# Shaping a minibinder against a YHS domain protein

The target is a YHS domain protein from Pseudomonadota: MARRFFISLLLFLFTGQNYAGGYFNSNARGVAIGGYDPVVYFVLKMAAQGTDAHQTDWQGVTWYFSNEKHKNMFVSDPEGFAPKFGGWCAMAMTGGQVAEVDFDNGWTVDATGLYFNINKDVRLRWLRGYNRNVRKGNESWPDTRRAIEQGSATIHRRTQMPDYYND

The starting binder is a helical miniprotein of 75 residues: MSDIEKILAKKEKILEKIQSLDAQDFKGYHKEKISPKVFLLVEDMDYEELKKNRKQWIRRLKKDIKEIREEIKKE

Modelled complex:
């Protein structure tokens, strides 16, 4: 009863917000990380758009891929390929803040996973203190994830951020 | 070495390795070593995709290295 009622309420409250995807950075259609292929960052060290011709649903959002091979790799280990911090800005996450990112120029893949930042300049600043910033982001993430899932997190948009966030 | 300097060194090593490879050198990297959790070194990359995209990948890696070097110099 409560579960059914809660699901119905969530559907009526979501008017293009990404609450349907839980904590992942997704668009109004529920597509994760702007439709970028999460696997391509690992295997080619590149950013590339996926297509709806190669997709899977995971954790309440739709993931796009460049090809079926990348889709199959993701399906075999989605937690290993999914971006850290739900695909939200890793630098903002050091303070428990949720911010949009640049999927094309703001990404980093290293031993601990795939990270995004709001733009390339923030990424470079984040790299200056990489180990500390990853640790602080990990410390803030459980509470911040919960706030995103509950719809109580403020999401900072790239177009509304000061110029230093936008390059 | 600072964190960003270690990251730069890793990227410089990857660039050097990819620039020195040709079609015969790719035979030394086995597909079974490509895994979702295997890291960031060139030997862990998808060889078919790397062969197809090598020039674009080198260009993007060179740009990234340049930007990281410039960031280090700001100190």
């Amino acid at each position: 009863m409560a579960r059914r009622f809660f699901i119905s309420l969530l559907l009526f409250l979501f008017t293009g917000q990404n609450y349907a995807g839980g904590y992942f950075n997704s668009n109004a259609r529920g597509v994760a990380i702007g439709g970028y292929d999460p696997v391509v960052y690992f295997v080619l060290k590149m950013a590339a758009q996926g297509t709806d011709a190669h997709q899977t649903d995971w954790q309440g959002v739709t993931w796009y891929f460049s090809n079926e091979k990348h889709k199959n790799m993701f399906v075999s280990d989605p937690e290993g390929f999914a971006p850290k911090f739900g695909g939200w800005c890793a630098m903002a996450m050091t303070g428990g803040q949720v911010a949009e990112v640049d999927f094309d120029n703001g990404w980093t893949v290293d031993a601990t996973g795939l990270y995004f930042n709001i733009n390339k300049d923030v990424r470079l600043r984040w790299l200056r203190g990489y180990n500390r910033n990853v640790r602080k982001g990990n410390e803030s993430w459980p509470d911040t994830r919960r706030a995103i899932e509950q719809g109580s997190a403020t999401i900072h948009r790239r177009t509304q951020m000061p110029d230093y966030y936008n390059d | 070495m600072s964190d960003i300097e270690k990251i730069l060194a890793k990227k410089e090593k990857i660039l050097e390795k990819i620039q020195s490879l040709d079609a015969q050198d790719f035979k030394g990297y086995h597909k079974e070593k490509i895994s979702p959790k295997v890291f960031l070194l060139v030997e862990d990359m998808d060889y078919e995709e790397l062969k197809k995209n090598r020039k674009q990948w080198i260009r993007r890696l060179k740009k990234d290295i340049k930007e990281i070097r410039e960031e280090i110099k700001k100190e």

The site has two main parts. Along the target's helical stretch from Lys120 to Asn131, leucines lie among basic side chains and meet binder helices 1 and 4. A second patch, around target Val43, Leu44 and Lys45, meets the early part of helix 4 and the loop before it. Every structure and ranking here is computed, so each is a prediction about binding and none is a measurement. Each design makes one mutation in the incumbent, the best binder so far, and is compared with it.

## Helix 3 and the contacts along helix 4

The first design changes binder valine 38 to isoleucine, at a helix 3 position with no stable target contact. It ranks about level with the starting binder, which remains the incumbent. Isoleucine makes no lasting contact either, so its extra carbon probably has little to act on.

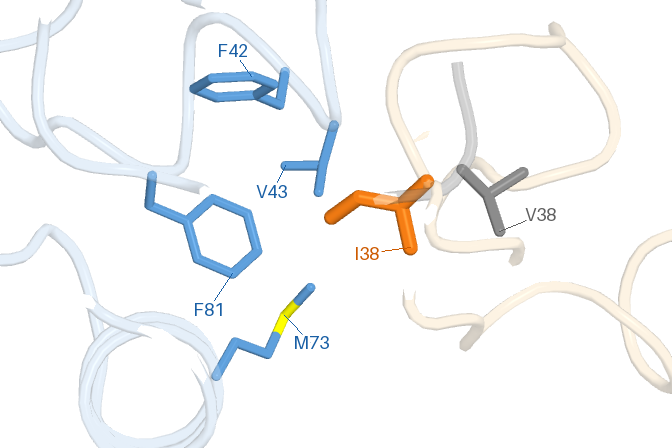
Valine 38 to isoleucine near target Phe42, Val43, Met73 and Phe81, with the old side chain gray, the new one orange and target residues blue. The close-ups each come from a single predicted structure, whose polar contacts are dashed; the text follows the consensus of the predictions, so the two can differ.

Binder Trp57, on helix 4, rests against target Leu44 and Lys45 and hydrogen-bonds to the Leu44 backbone. Mutating tryptophan 57 to glutamine ranks far worse, and tryptophan stays. The variant cannot be placed reliably on the target. Glutamine can still donate a hydrogen bond, which suggests that the size and shape of the indole ring matter.

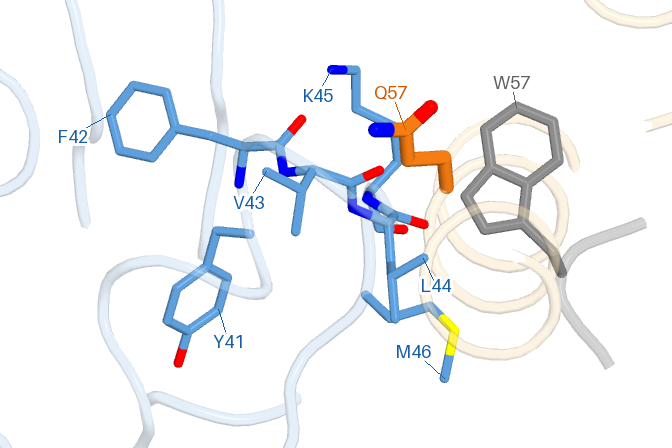
Tryptophan 57 to glutamine, laid onto the earlier pose, with target Tyr41 through Met46.

At the binder's C terminus, glutamate 75 to leucine replaces a residue that lies against target Arg128 and forms a salt bridge with it. The design ranks worse and is dropped. Its docking is uncertain, but loss of the charge pair is a plausible cause.

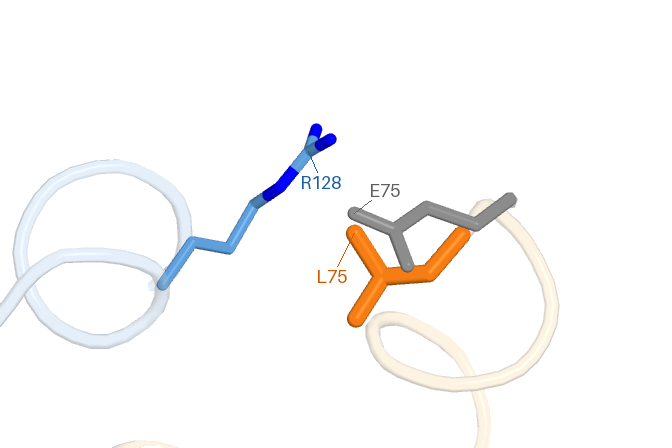
Glutamate 75 to leucine beside target Arg128.

On binder helix 3, leucine 41 to glycine removes a side chain that has no persistent contact with the target. This design ranks better and becomes the incumbent. Gly41 has no steady partner either, but neighbouring binder Leu40 now touches target Phe42. A smaller, more flexible residue may let the helix settle differently, although the contacts do not establish this.

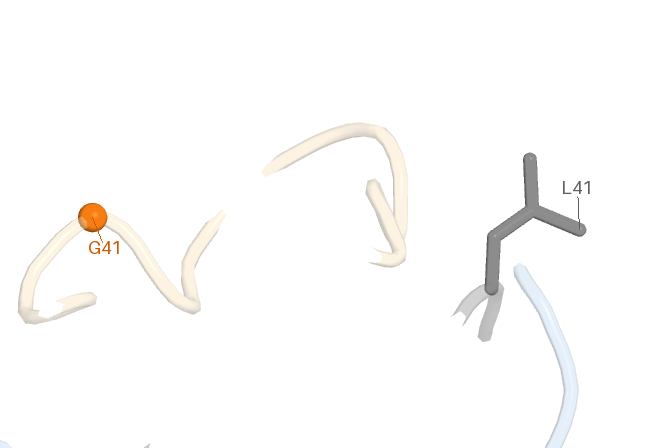
Leucine 41 to glycine, with the old binder laid onto the new pose and no target residue near enough to draw.

## Opposite the target's basic helix

Binder Asp64 forms a salt bridge with target Arg123. Changing aspartate 64 to tyrosine ranks far worse, leaving the incumbent in place. No dependable bound arrangement emerges. The likely difficulty is that a bulky neutral ring cannot offer arginine a countercharge.

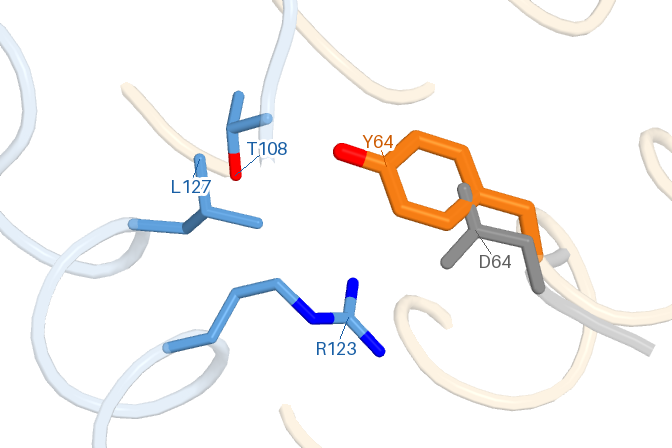
Aspartate 64 to tyrosine with target Thr108, Arg123 and Leu127.

Two turns along, binder Glu71 touches target Leu124 and Arg128, holding the arginine through a salt bridge and a backbone hydrogen bond. The mutation of glutamate 71 to leucine ranks far worse and is discarded. Its placement is too uncertain for contacts to be read. Leucine could in principle suit target Leu124, so the missing carboxylate is the likelier explanation.

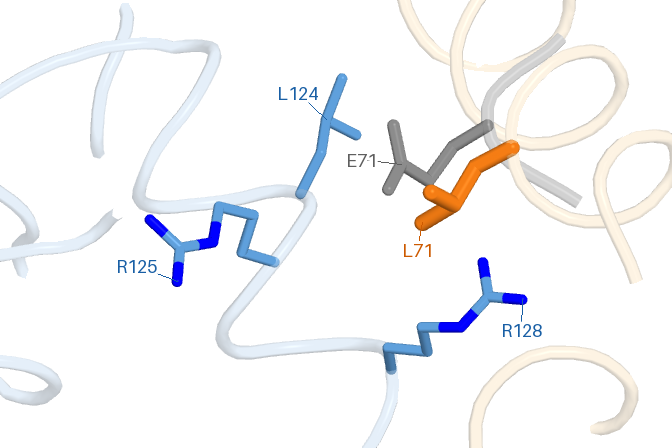
Glutamate 71 to leucine with target Leu124, Arg125 and Arg128.

## Around target Val43 and Leu44

Methionine 45 to valine shortens a binder loop residue that, in the incumbent, leans on target Met73. The ranking hardly moves, and methionine is retained. Val45 touches target Val43 instead, while binder Leu40 leaves target Phe42 and binder Glu49 loses its hydrogen bond to target Asn67. The gain and the losses may roughly cancel.

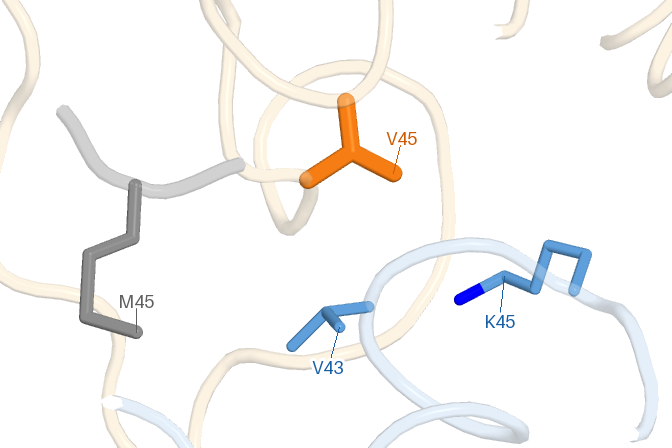
Methionine 45 to valine with target Val43 and Lys45, the old binder laid onto the new pose.

Binder Asn53, on helix 4, only grazes target Leu44. With the mutation of asparagine 53 to leucine, the design ranks far better and becomes the incumbent, carrying Gly41 with it. Leu53 sits against target Leu44, and the binder shifts. Binder Lys37 gains contacts with target Gly80 and Phe81, and binder Asp3 with target Gly129. Meanwhile binder Leu40 parts from target Phe42, and binder Glu49 from target Leu44 and Asn67.

Pairing two leucines probably buries nonpolar surface that the polar amide covers poorly, and leucine also favors a helix more than asparagine does. Some of the predicted gain may come from the wider rearrangement.

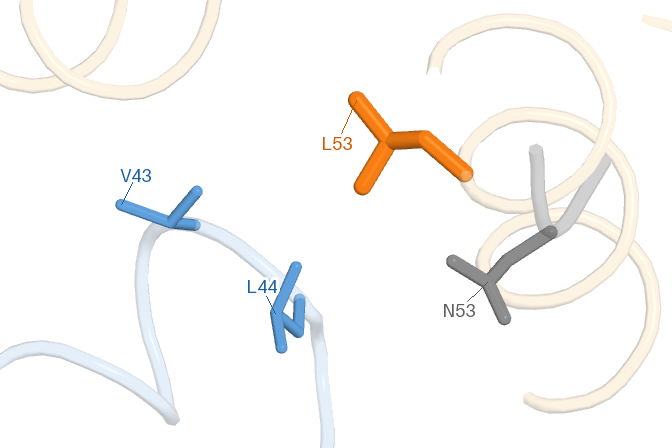
Asparagine 53 to leucine with target Val43 and Leu44, the old binder laid onto the new pose.

## Beside target Arg123

Aspartate 64 to lysine reverses the charge of the binder residue paired with target Arg123. The result ranks far worse, so aspartate stays. Lys64 reaches target Trp107 and hydrogen-bonds to its backbone, but brings a positive charge close to Arg123. Binder Glu67 picks up a salt bridge to that arginine, while binder Val38 loses target Phe42 and Val43. Together with the tyrosine result, this suggests that position 64 needs its negative charge and that the new contacts cannot compensate.

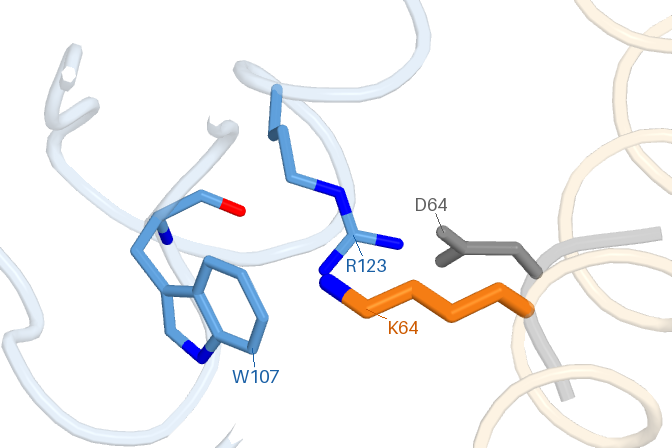
Aspartate 64 to lysine with target Trp107 and Arg123.

## The patch at target Phe42 and Phe81

Binder Lys37 now lies across target Phe42, Gly80 and Phe81, with a hydrogen bond to the Gly80 backbone. Changing lysine 37 to serine leaves the ranking essentially unchanged, and the mutation is not kept. Serine still touches Phe81 and hydrogen-bonds to target Asp77, while binder Val38 also reaches Phe81. These contacts may make up for the shorter side chain.

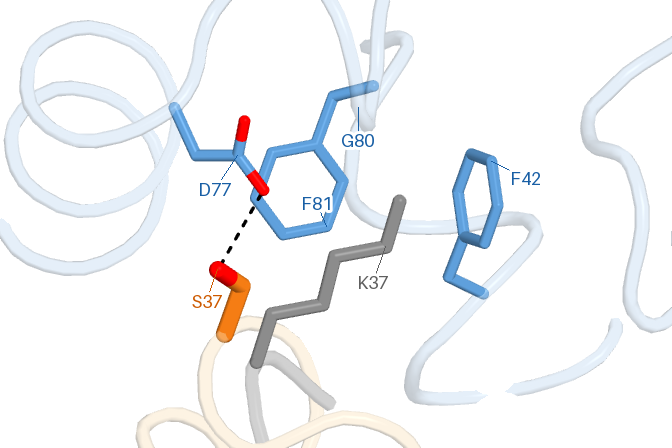
Lysine 37 to serine with target Phe42, Asp77, Gly80 and Phe81.

Lysine 37 to arginine offers the same target patch a broader cationic group. It ranks on a par with the incumbent, which stands. Arginine keeps the contacts with target Gly80 and Phe81, gives up Phe42 and forms a salt bridge with Asp77. Three different side chains fare alike here, so the position appears permissive.

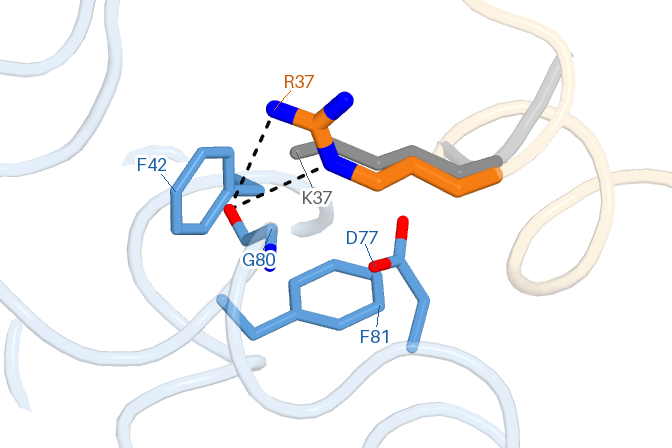
Lysine 37 to arginine with target Phe42, Asp77, Gly80 and Phe81.

Valine 38 to isoleucine recurs, now with the binder valine resting on target Phe42 and Val43. The design ranks about the same, and valine remains. Isoleucine touches the same pair, suggesting that valine already covers the available surface.

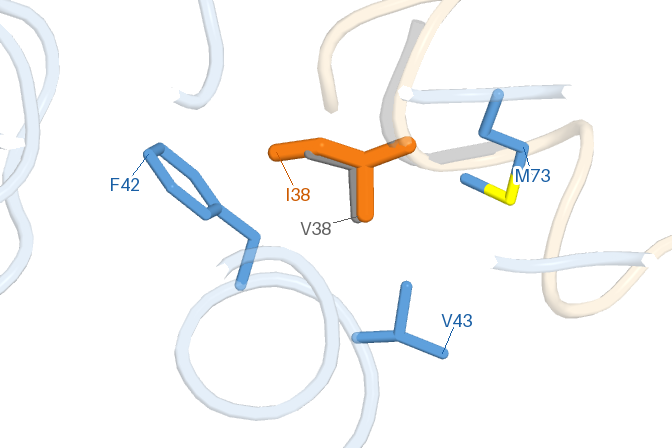
Valine 38 to isoleucine with target Phe42, Val43 and Met73.

## Along binder helices 4 and 1

Binder Arg60 contacts target Lys45 and Trp107, hydrogen-bonds to the Trp107 backbone and sits near the like charge of target Arg123. Arginine 60 to lysine ranks neither better nor worse and is not adopted. Lysine lacks the hydrogen bond but keeps the same neighbours, and binder Glu67 gains a salt bridge to target Arg123. The lost bond is apparently minor, or else offset.

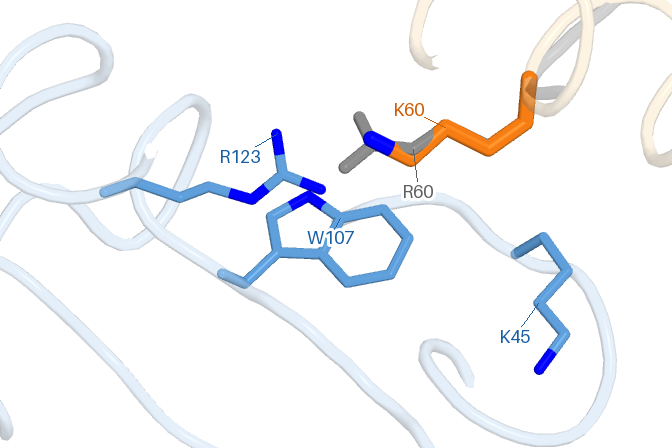
Arginine 60 to lysine with target Lys45, Trp107 and Arg123.

In binder helix 1, isoleucine 14 to threonine alters a residue with no consistent target partner. The ranking holds steady, as does the incumbent. Threonine also makes no stable contact, which probably explains the indifference.

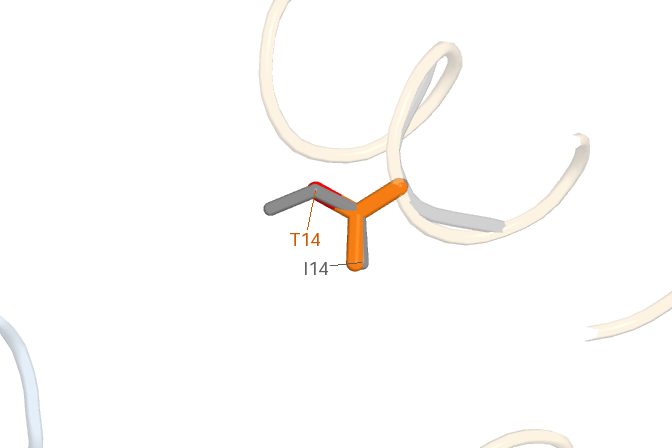
Isoleucine 14 to threonine, with no target residue close enough to draw.

Binder Glu67 lies against target Lys120 and Leu124 and forms a salt bridge with the lysine. The design changing glutamate 67 to tyrosine ranks far worse and is set aside. Tyrosine touches both residues but cannot pair charges, and among other shifts binder Ile7 loses target Leu127. Contact alone seems a poor substitute for an acid here.

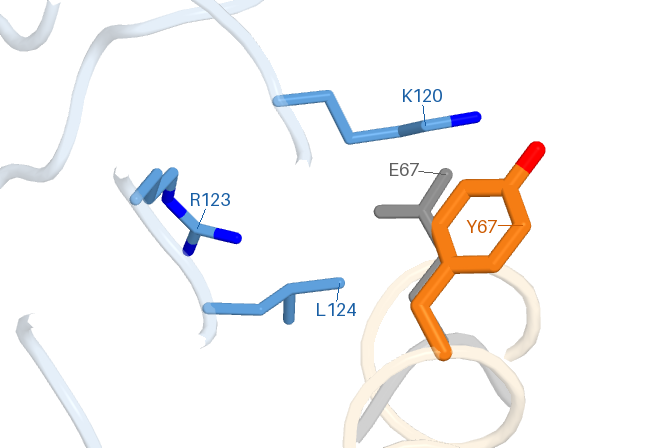
Glutamate 67 to tyrosine with target Lys120, Arg123 and Leu124.

In the current pose, binder Trp57 rests on target Lys45 and hydrogen-bonds to the backbone of target Val43. Tryptophan 57 to tyrosine ranks worse, and the incumbent is kept. Tyrosine preserves the Lys45 contact without the hydrogen bond, and binder Gln56 and Arg60 both lose their hold on that lysine. Given the larger drop with glutamine, albeit in an earlier incumbent, the position seems to favor a broad ring combined with a suitably placed donor.

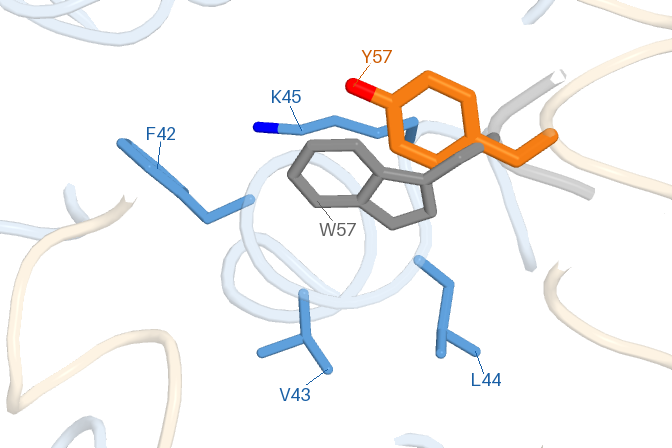
Tryptophan 57 to tyrosine with target Phe42, Val43, Leu44 and Lys45.

## The interface as a whole

The best design combines leucine 41 to glycine with asparagine 53 to leucine. It ranks far better than the start, and its interface is predicted with confidence.

Its sequence is: MSDIEKILAKKEKILEKIQSLDAQDFKGYHKEKISPKVFLGVEDMDYEELKKLRKQWIRRLKKDIKEIREEIKKE

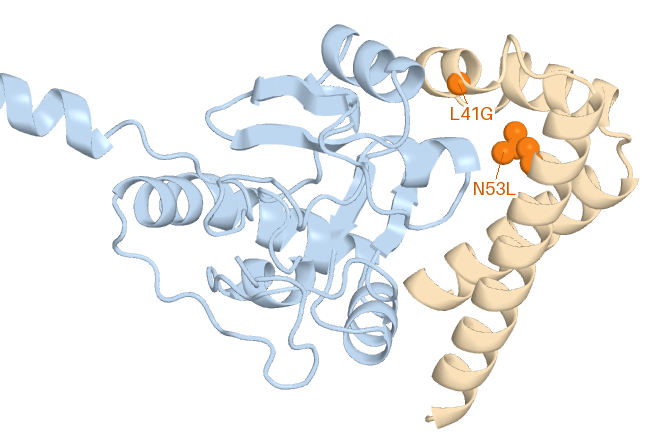
The final complex, with the target pale blue, the binder pale orange and side chains that differ from the start as orange spheres.

The predictions favor an acidic stripe on binder helix 4, where Asp64, Glu67 and Glu71 pair with target Arg123, Lys120 and Arg128, respectively. On the same helix they favor a nonpolar leucine at 53 against target Leu44, and tryptophan at 57 beside target Val43 and Lys45. Glycine is preferred to leucine at binder position 41, apparently indirectly. Binder Asp3, Ile4 and Ile7 cover target Leu127 through Asn131, though no mutation tests them.

Binder positions 14, 37, 38, 45 and 60 tolerate the substitutions tried, without predicted gain. The changes to avoid are a smaller side chain at 57, an uncharged residue in the acidic stripe and a positive charge at 64. Binder Glu75 is also worth keeping, since leucine there ranks worse in the starting binder, although it is not among the final contacts.